Nanobody design against the ascorbate-specific PTS system EIIA component

The target is the ascorbate-specific PTS system EIIA component from Lachnospiraceae: MICTRVIEEVKDYQSAIKMTCDILEEKGAVNHTYYQAILDNIEKYGGYFYLGKGICMPHAKTEDGAIKSGMCVLMVKNKVRFFNNQVRVFITIAAKGEMEHFKNLHRIANFCNDEEKMKRLEEIKDEKELLELIGE

The starting nanobody, numbered sequentially along its chain: EVQLVESGGGVVQPGRSLRLSCAASGFEISLFYMHWVRQAPGKGLEWIGNIRLVGYINYNPSLKSLVTISRDDSTNTLYLQMNSLRAEDTAIYYCARVGPFDYELKYWGKGTLVTVSS

Folding the sequences together gives this model.
Amino acid sequence: MICTRVIEEVKDYQSAIKMTCDILEEKGAVNHTYYQAILDNIEKYGGYFYLGKGICMPHAKTEDGAIKSGMCVLMVKNKVRFFNNQVRVFITIAAKGEMEHFKNLHRIANFCNDEEKMKRLEEIKDEKELLELIGE
Amino acid sequence: EVQLVESGGGVVQPGRSLRLSCAASGFEISLFYMHWVRQAPGKGLEWIGNIRLVGYINYNPSLKSLVTISRDDSTNTLYLQMNSLRAEDTAIYYCARVGPFDYELKYWGKGTLVTVSS
Repeated sequence: MICTRVIEEVKDYQSAIKMTCDILEEKGAVNHTYYQAILDNIEKYGGYFYLGKGICMPHAKTEDGAIKSGMCVLMVKNKVRFFNNQVRVFITIAAKGEMEHFKNLHRIANFCNDEEKMKRLEEIKDEKELLELIGE
Repeated sequence: EVQLVESGGGVVQPGRSLRLSCAASGFEISLFYMHWVRQAPGKGLEWIGNIRLVGYINYNPSLKSLVTISRDDSTNTLYLQMNSLRAEDTAIYYCARVGPFDYELKYWGKGTLVTVSS
């Protein structure tokens, strides 16, 4: 399942990730421990899920609270600092296992490597437009 | 089965360039963070840099001017270009892949030896 949100601003990257985890929890994709597991990974590994182009992909291990496959795409129009980077898109993912995880990675890689979609991303106005763009 | 096979090592003179290859099988190299790491004789592991899912590259600041990491997705091969080689660059060079859900280096090649000697 894919959920999208578009907001103007958020306090910090932790708040952005929290919002995406709360949405995934509401949809039954993760439990309440998943957010903290992502934060623990950031403390251990640093900015490891920054992909470039203002996009990052928060995630944790399946055993750290992933219940079913899900993706929450949050666009923050006023970019958020994440280590030495400015992030506008948080793509938080959860997966039941390696197969579903690789499917998420394929979708995200195809999206990030599509120059036309990256240009259209700058013009997204609402959650419906973002969902259509991600789903293409 | 995940496999990584480094090649391109050998004996080279100081000041020369060398390109190392890492042939990957059992996974798509473009979907993972791939790393180059080296170990000089009697020393610990030294991280060289990585290339990420969408081609974003980070280097060890001390090596940034001397190395270039690249990736050929069509041949599933990772490369390390090394320039202006010095004796202290003598090492076994490894490519490594992170785990499927974390960023620990879990899959390693056997390495390729580079000896910089006149």

All structures and binding outcomes here are computed predictions, and none comes from an experiment.

Round 1. The binder takes four mutations: Phe32Trp, Tyr33Gln, Arg52Val and Glu104Ile. Phe32 rests against target Phe102, Tyr33 and Arg52 hydrogen-bond to the target backbone at Gly47, Tyr48 and Tyr50, and Glu104 hydrogen-bonds to target Tyr45. Predicted affinity decreases sharply, so the starting design remains the current lead. No reliable complex emerges. Lost hydrogen bonds are a plausible cause, but no single mutation can be blamed.

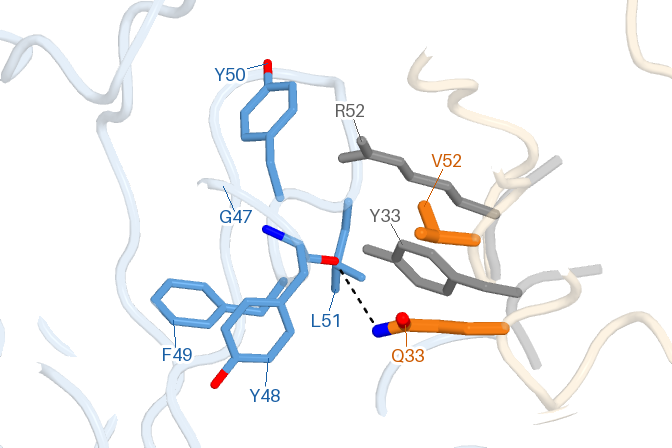
Tyr33Gln and Arg52Val beside target Gly47 to Leu51, with old side chains in gray, new ones in orange and target residues in blue. Dashes in these pictures mark polar contacts in a single prediction; some don't hold up in repeat predictions, and the text doesn't count them.

Round 2. Pro100Val changes a CDR3 residue that touches target Glu98 and forms a backbone hydrogen bond with target His101. The variant is a far better predicted binder and becomes the current lead. Valine lacks that bond here, but keeps Glu98 and reaches target Phe102. Elsewhere, binder Val54 gains contact with target Ala109, and binder Tyr103 hydrogen-bonds to target His59. The branched side chain probably covers this helix better, and removing the proline ring may let the loop settle.

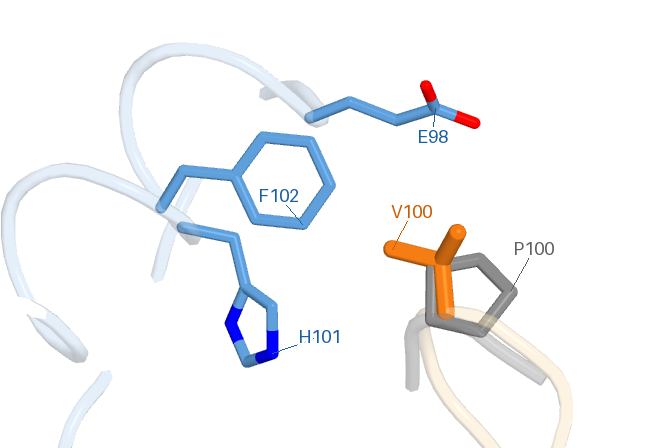
Pro100Val with target Glu98, His101 and Phe102.

Round 3. Tyr103Ser replaces a CDR3 ring that lies against target Tyr45, Tyr48 and His59 and hydrogen-bonds to the histidine. Predicted affinity decreases greatly, and the mutation is dropped. Serine touches only Tyr45. With the rest of the binder unchanged, apparently nothing makes up for the lost aromatic packing and the bond to His59.

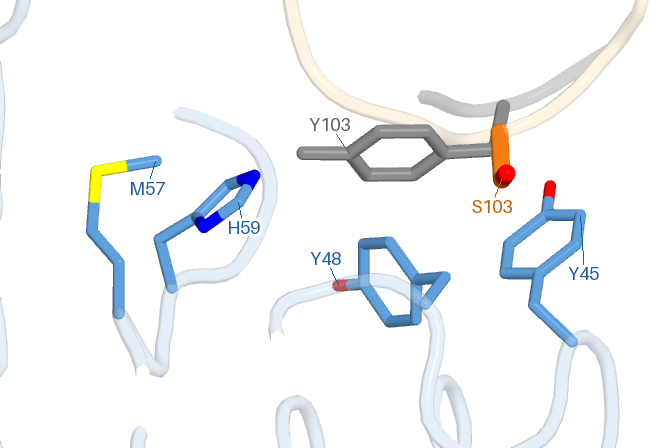
Tyr103Ser with target Tyr45, Tyr48 and His59.

Round 4. In CDR2, Tyr56Phe removes the hydroxyl from a ring lying over the target loop at Tyr50, Leu51 and Gly52. Predicted affinity is essentially unchanged, and the current lead keeps tyrosine. Phenylalanine covers the same residues, which suggests that the ring does the work and the hydroxyl adds little.

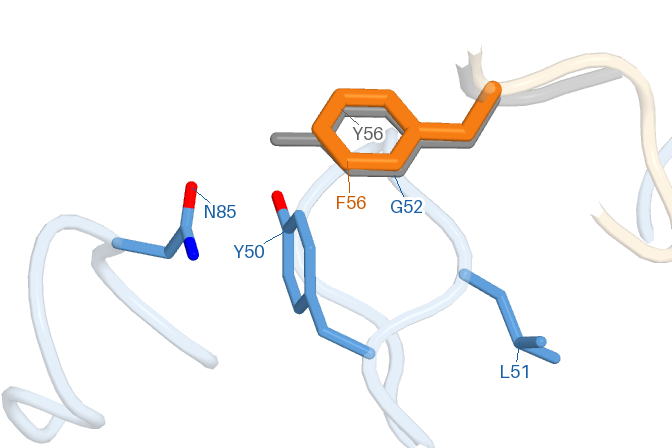
Tyr56Phe with target Tyr50, Leu51 and Gly52.

Round 5. Leu31Trp and Val54Tyr turn two aliphatic binder residues into aromatic ones. Leu31 in CDR1 contacts target Leu105 and His106, while Val54 in CDR2 sits among target Leu51, Ala109 and Cys112. The result is a far poorer predicted binder and is set aside. Its placement on the target is uncertain. One or both rings may be too bulky for the space beside the target helix.

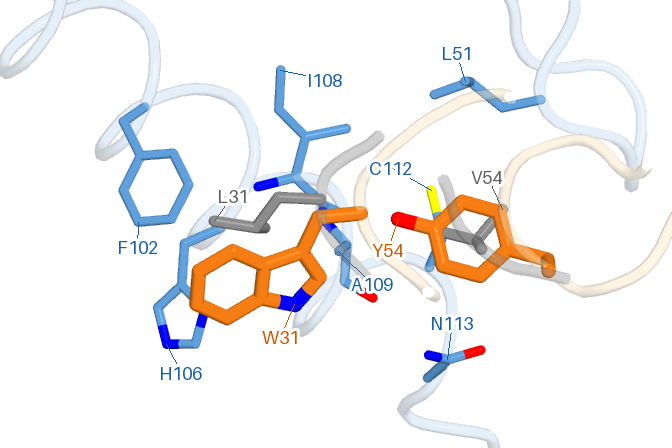
Leu31Trp and Val54Tyr with target Leu51, His106, Ala109 and Cys112.

Round 6. Leu31Tyr alone alters the binder leucine that meets target Leu105 and His106. Predicted affinity decreases, so leucine stays. Tyrosine touches His106 and hydrogen-bonds to it, but leaves Leu105, and binder Glu28 loses its own bond to His106. The design seems to exchange one hydrogen bond for another while giving up hydrophobic contact.

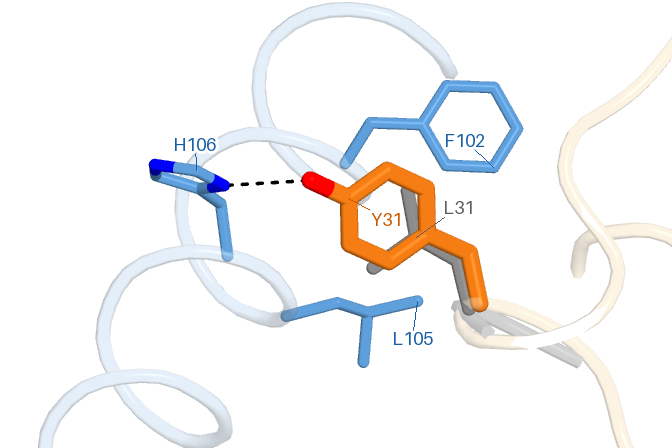
Leu31Tyr with target Phe102, Leu105 and His106.

Round 7. Phe101Tyr adds a hydroxyl to the CDR3 ring lodged among target Lys61, Gly97, Glu98 and His101. Predicted affinity stays about level, and phenylalanine is retained. Tyrosine hydrogen-bonds to the backbone of Gly97 and Glu98, while binder Asp102 and Tyr103 gain contact with target Tyr45 and Phe49, respectively. However, Tyr103 loses its bond to target His59. That loss, and the cost of stripping water from a hydroxyl, may cancel the gains.

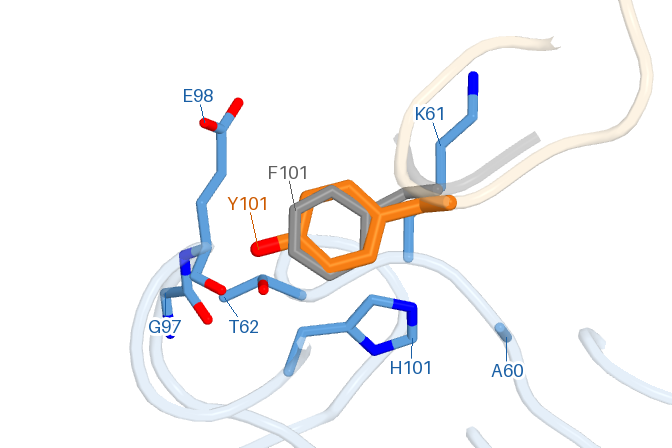
Phe101Tyr with target Lys61, Gly97, Glu98 and His101.

Round 8. Tyr56Phe, Ile57Lys, Val100Pro and Leu105Ile come together. Binder Tyr56 covers target Tyr50 to Gly52, Val100 meets target Glu98 and Phe102, and binder Ile57 and Leu105 make no lasting contact. This combination is a poorer predicted binder and is not kept. Phe56 preserves the ring contacts, and Lys57 and Ile105 remain unengaged. Proline recovers the backbone bond to target His101 but loses Phe102. Given rounds 2 and 4, proline is the likeliest cause, although indirect effects from the other positions are possible.

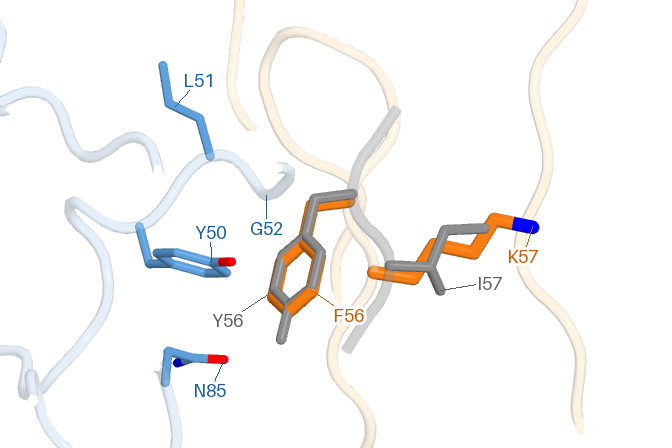
Tyr56Phe and Ile57Lys with target Tyr50, Leu51, Gly52 and Asn85.

Round 9. Arg52Asp is paired with Val100Tyr. Binder Arg52 leans on target Tyr48 and hydrogen-bonds to the backbone of Gly47 and Tyr50, while Val100 touches target Glu98 and Phe102. Predicted affinity decreases steeply, leaving the current lead in place, and no dependable binding geometry is found. Aspartate cannot donate hydrogen bonds to backbone carbonyls, and tyrosine may crowd the helix, so either could be responsible.

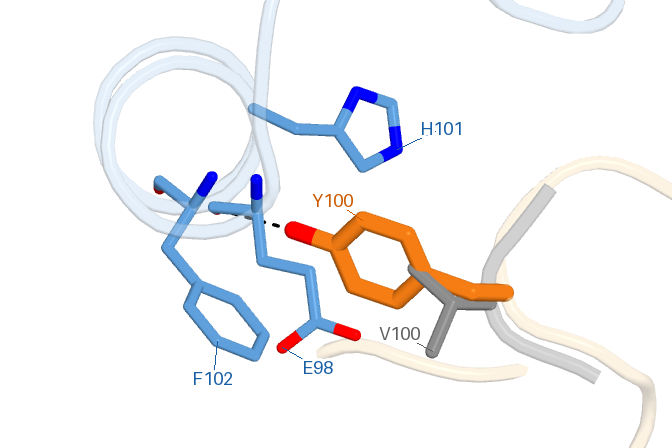
Val100Tyr with target Glu98, His101 and Phe102.

Round 10. The mutations are Leu31Phe, Tyr33Asn, Arg52Tyr and Phe101His. Binder Leu31 touches target Leu105 and His106, Tyr33 and Arg52 bond to the target backbone around Tyr48, and Phe101 meets target Lys61, Gly97, Glu98 and His101. A much poorer predicted binder results, and it is discarded. Phe31 keeps the leucine's partners, but Asn33 only grazes Tyr48, and Tyr52 rests on target Leu51 without the backbone bonds. The new histidine bonds to target Thr62 but leaves Lys61 and Glu98, and binder Glu28 loses its bond to His106. The effect probably reflects losses at several sites.

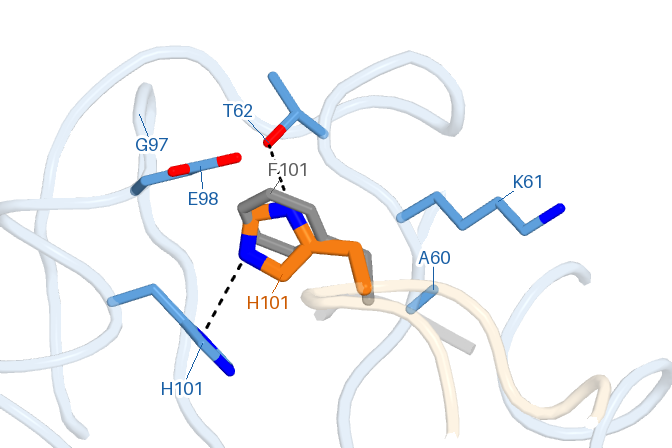
Phe101His with target Lys61, Thr62, Gly97, Glu98 and His101.

Round 11. Phe32Leu and Tyr33Arg change neighbors in CDR1. Phe32 contacts target Phe102, and Tyr33 lies against target Tyr48 and hydrogen-bonds to its backbone. Predicted affinity increases, and both mutations join Val100 in the current lead. Leu32 and Arg33 make the same contacts as their predecessors, so these do not explain the gain or show which mutation supplies it.

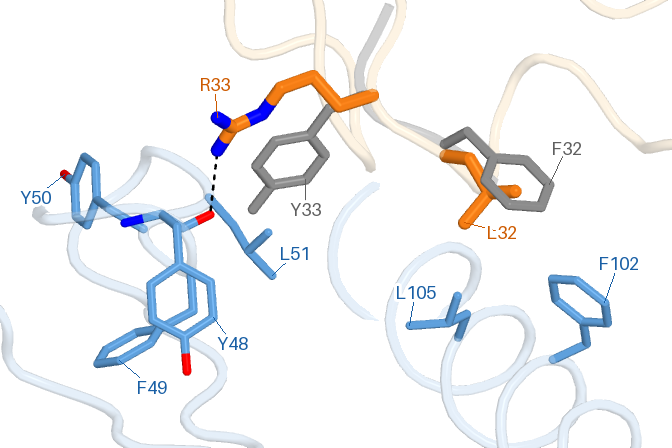
Phe32Leu and Tyr33Arg with target Tyr48 to Leu51, Phe102 and Leu105.

Round 12. Leu53Trp, Tyr56Lys, Val100Pro and Asp102Gly span CDR2 and CDR3. Binder Leu53 now occupies a hydrophobic patch formed by target Leu51, Met57, Leu105, Ile108 and Ala109. Tyr56 covers target Tyr50 to Gly52, Val100 meets target Glu98 and Phe102, and Asp102 just brushes target Tyr45 and Lys61. The variant is a far poorer predicted binder, and the current lead stands. No convincing complex is modelled. Tryptophan may overfill the patch, lysine removes a flat packing surface, and proline reverses the change from round 2.

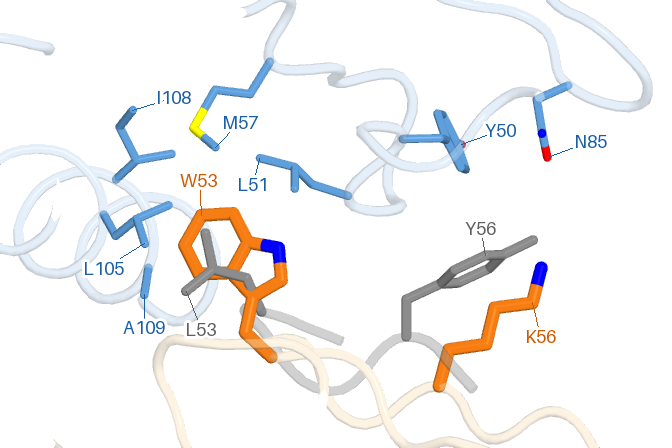
Leu53Trp and Tyr56Lys with target Tyr50, Leu51, Met57, Leu105 and Ile108.

Round 13. Arg52Asn shortens the binder side chain that hydrogen-bonds to the backbone of target Gly47 and Tyr50. Predicted affinity hardly moves, so the current lead is unchanged. Asparagine bonds to the backbone of target Leu51 instead. New hydrogen bonds also link binder Leu53 to target Asn113 and binder Tyr103 to target Tyr48. Meanwhile, binder Arg33 loses its packing against Tyr48, and Leu53 leaves target Met57 and Ile108. Polar gains appear to balance the losses, and a positive charge at position 52 seems unnecessary.

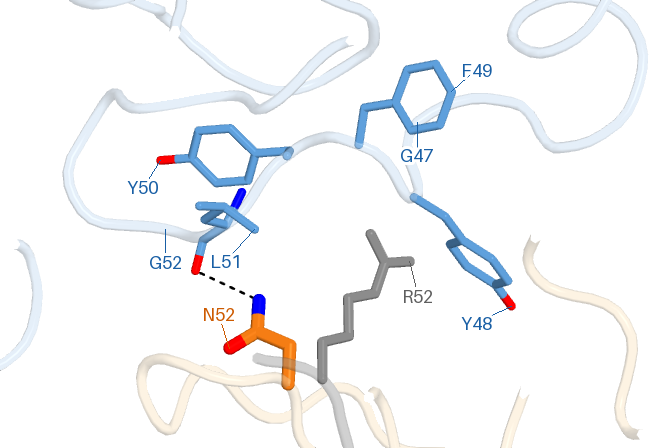
Arg52Asn with target Gly47 to Gly52.

Round 14. Leu53Ile accompanies Phe101Tyr. Binder Leu53 touches target Leu51, Met57, Leu105, Ile108 and Ala109, and Phe101 sits among target Lys61, Gly97, Glu98 and His101. There is a large decrease in predicted affinity, and neither mutation is kept. Ile53 no longer reaches Met57 or Ile108, while Tyr101 hydrogen-bonds to target Thr62 and the backbone of Gly97 and Glu98. Since Phe101Tyr is neutral in round 7, suspicion falls on isoleucine, whose branch near the backbone may fit badly. Round 13 loses Met57 and Ile108 at no net cost, however, so those contacts are an incomplete explanation.

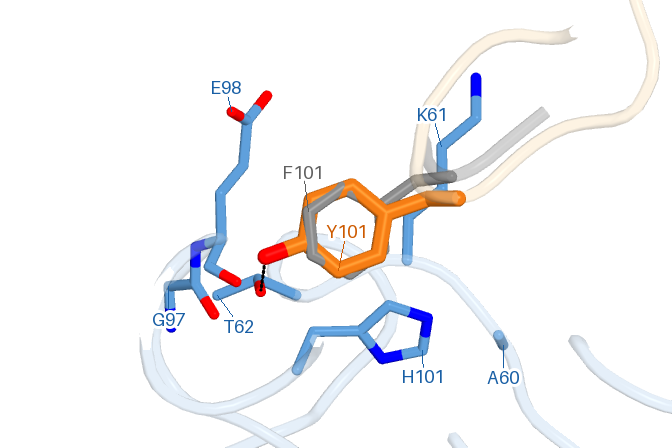
Phe101Tyr with target Lys61, Thr62, Gly97, Glu98 and His101.

Round 15. The binder receives Arg52Asn, Val54Ile, Asp102Gly and Tyr103Gly. Arg52 bonds to the backbone of target Gly47 and Tyr50, and Val54 contacts target Leu51, Ala109 and Cys112. Asp102 skims target Tyr45 and Lys61, while Tyr103 engages target Tyr45, Tyr48 and His59. This design is a better predicted binder and becomes the current lead. Asn52 touches Leu51 and bonds to its backbone, and Ile54 contacts target Leu51, Lys53 and Cys112. The glycines make little contact, and the packing losses of round 13 recur, but the backbone of binder Phe101 now hydrogen-bonds to His59. Glycine flexibility may let the main chain replace the tyrosine's bond, a compensation not seen with serine in round 3. Still, no single mutation can be credited.

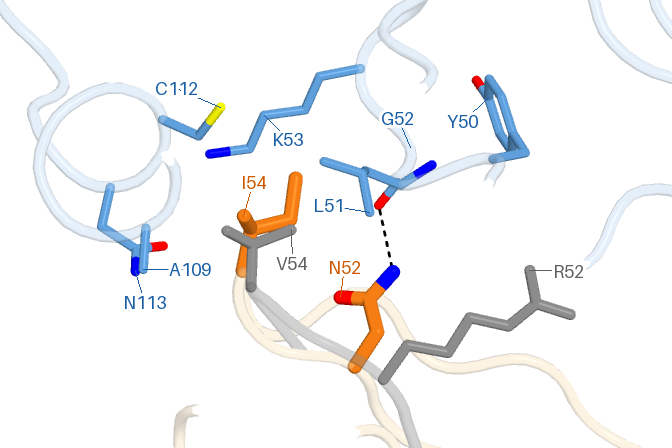
Arg52Asn and Val54Ile with target Tyr50 to Lys53, Ala109 and Cys112.

The best design overall comes from round 15 and carries Phe32Leu, Tyr33Arg, Arg52Asn, Val54Ile, Pro100Val, Asp102Gly and Tyr103Gly. It has a confidently modelled interface and is a far better predicted binder than the start.

Its sequence: EVQLVESGGGVVQPGRSLRLSCAASGFEISLLRMHWVRQAPGKGLEWIGNINLIGYINYNPSLKSLVTISRDDSTNTLYLQMNSLRAEDTAIYYCARVGVFGGELKYWGKGTLVTVSS

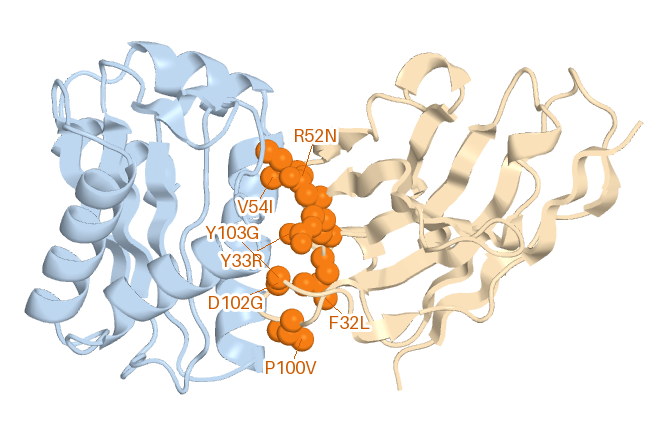
The whole final complex, with the target in pale blue, the binder in pale orange and side chains that differ from the start as orange spheres.

Against this target, the predictions favor medium-sized hydrophobic side chains along the helical surface from Glu98 to Cys112. Binder Leu31, Leu32 and Val100 gather around target Phe102, with valine over proline at position 100 the best-isolated gain. Binder Leu53 and Ile54 bridge that surface and target Leu51. Aromatic rings suit binder position 56, over target Tyr50 to Gly52, and position 101, between target Lys61 and His101. Phenylalanine and tyrosine perform alike at each when swapped singly.

The target backbone from Gly47 to Leu51 appears to want hydrogen-bond donors, such as arginine at binder position 33 and asparagine or arginine at 52. Target His59 also seems to need a partner, whether binder Tyr103 or the CDR3 backbone next to Gly102 and Gly103. The predictions disfavor Leu31Tyr, Tyr103Ser on its own and proline at 100. Larger rings at binder positions 53, 54 and 100, isoleucine at 53, and valine, aspartate or tyrosine at 52 also look unfavorable, though that evidence comes only from combined mutations.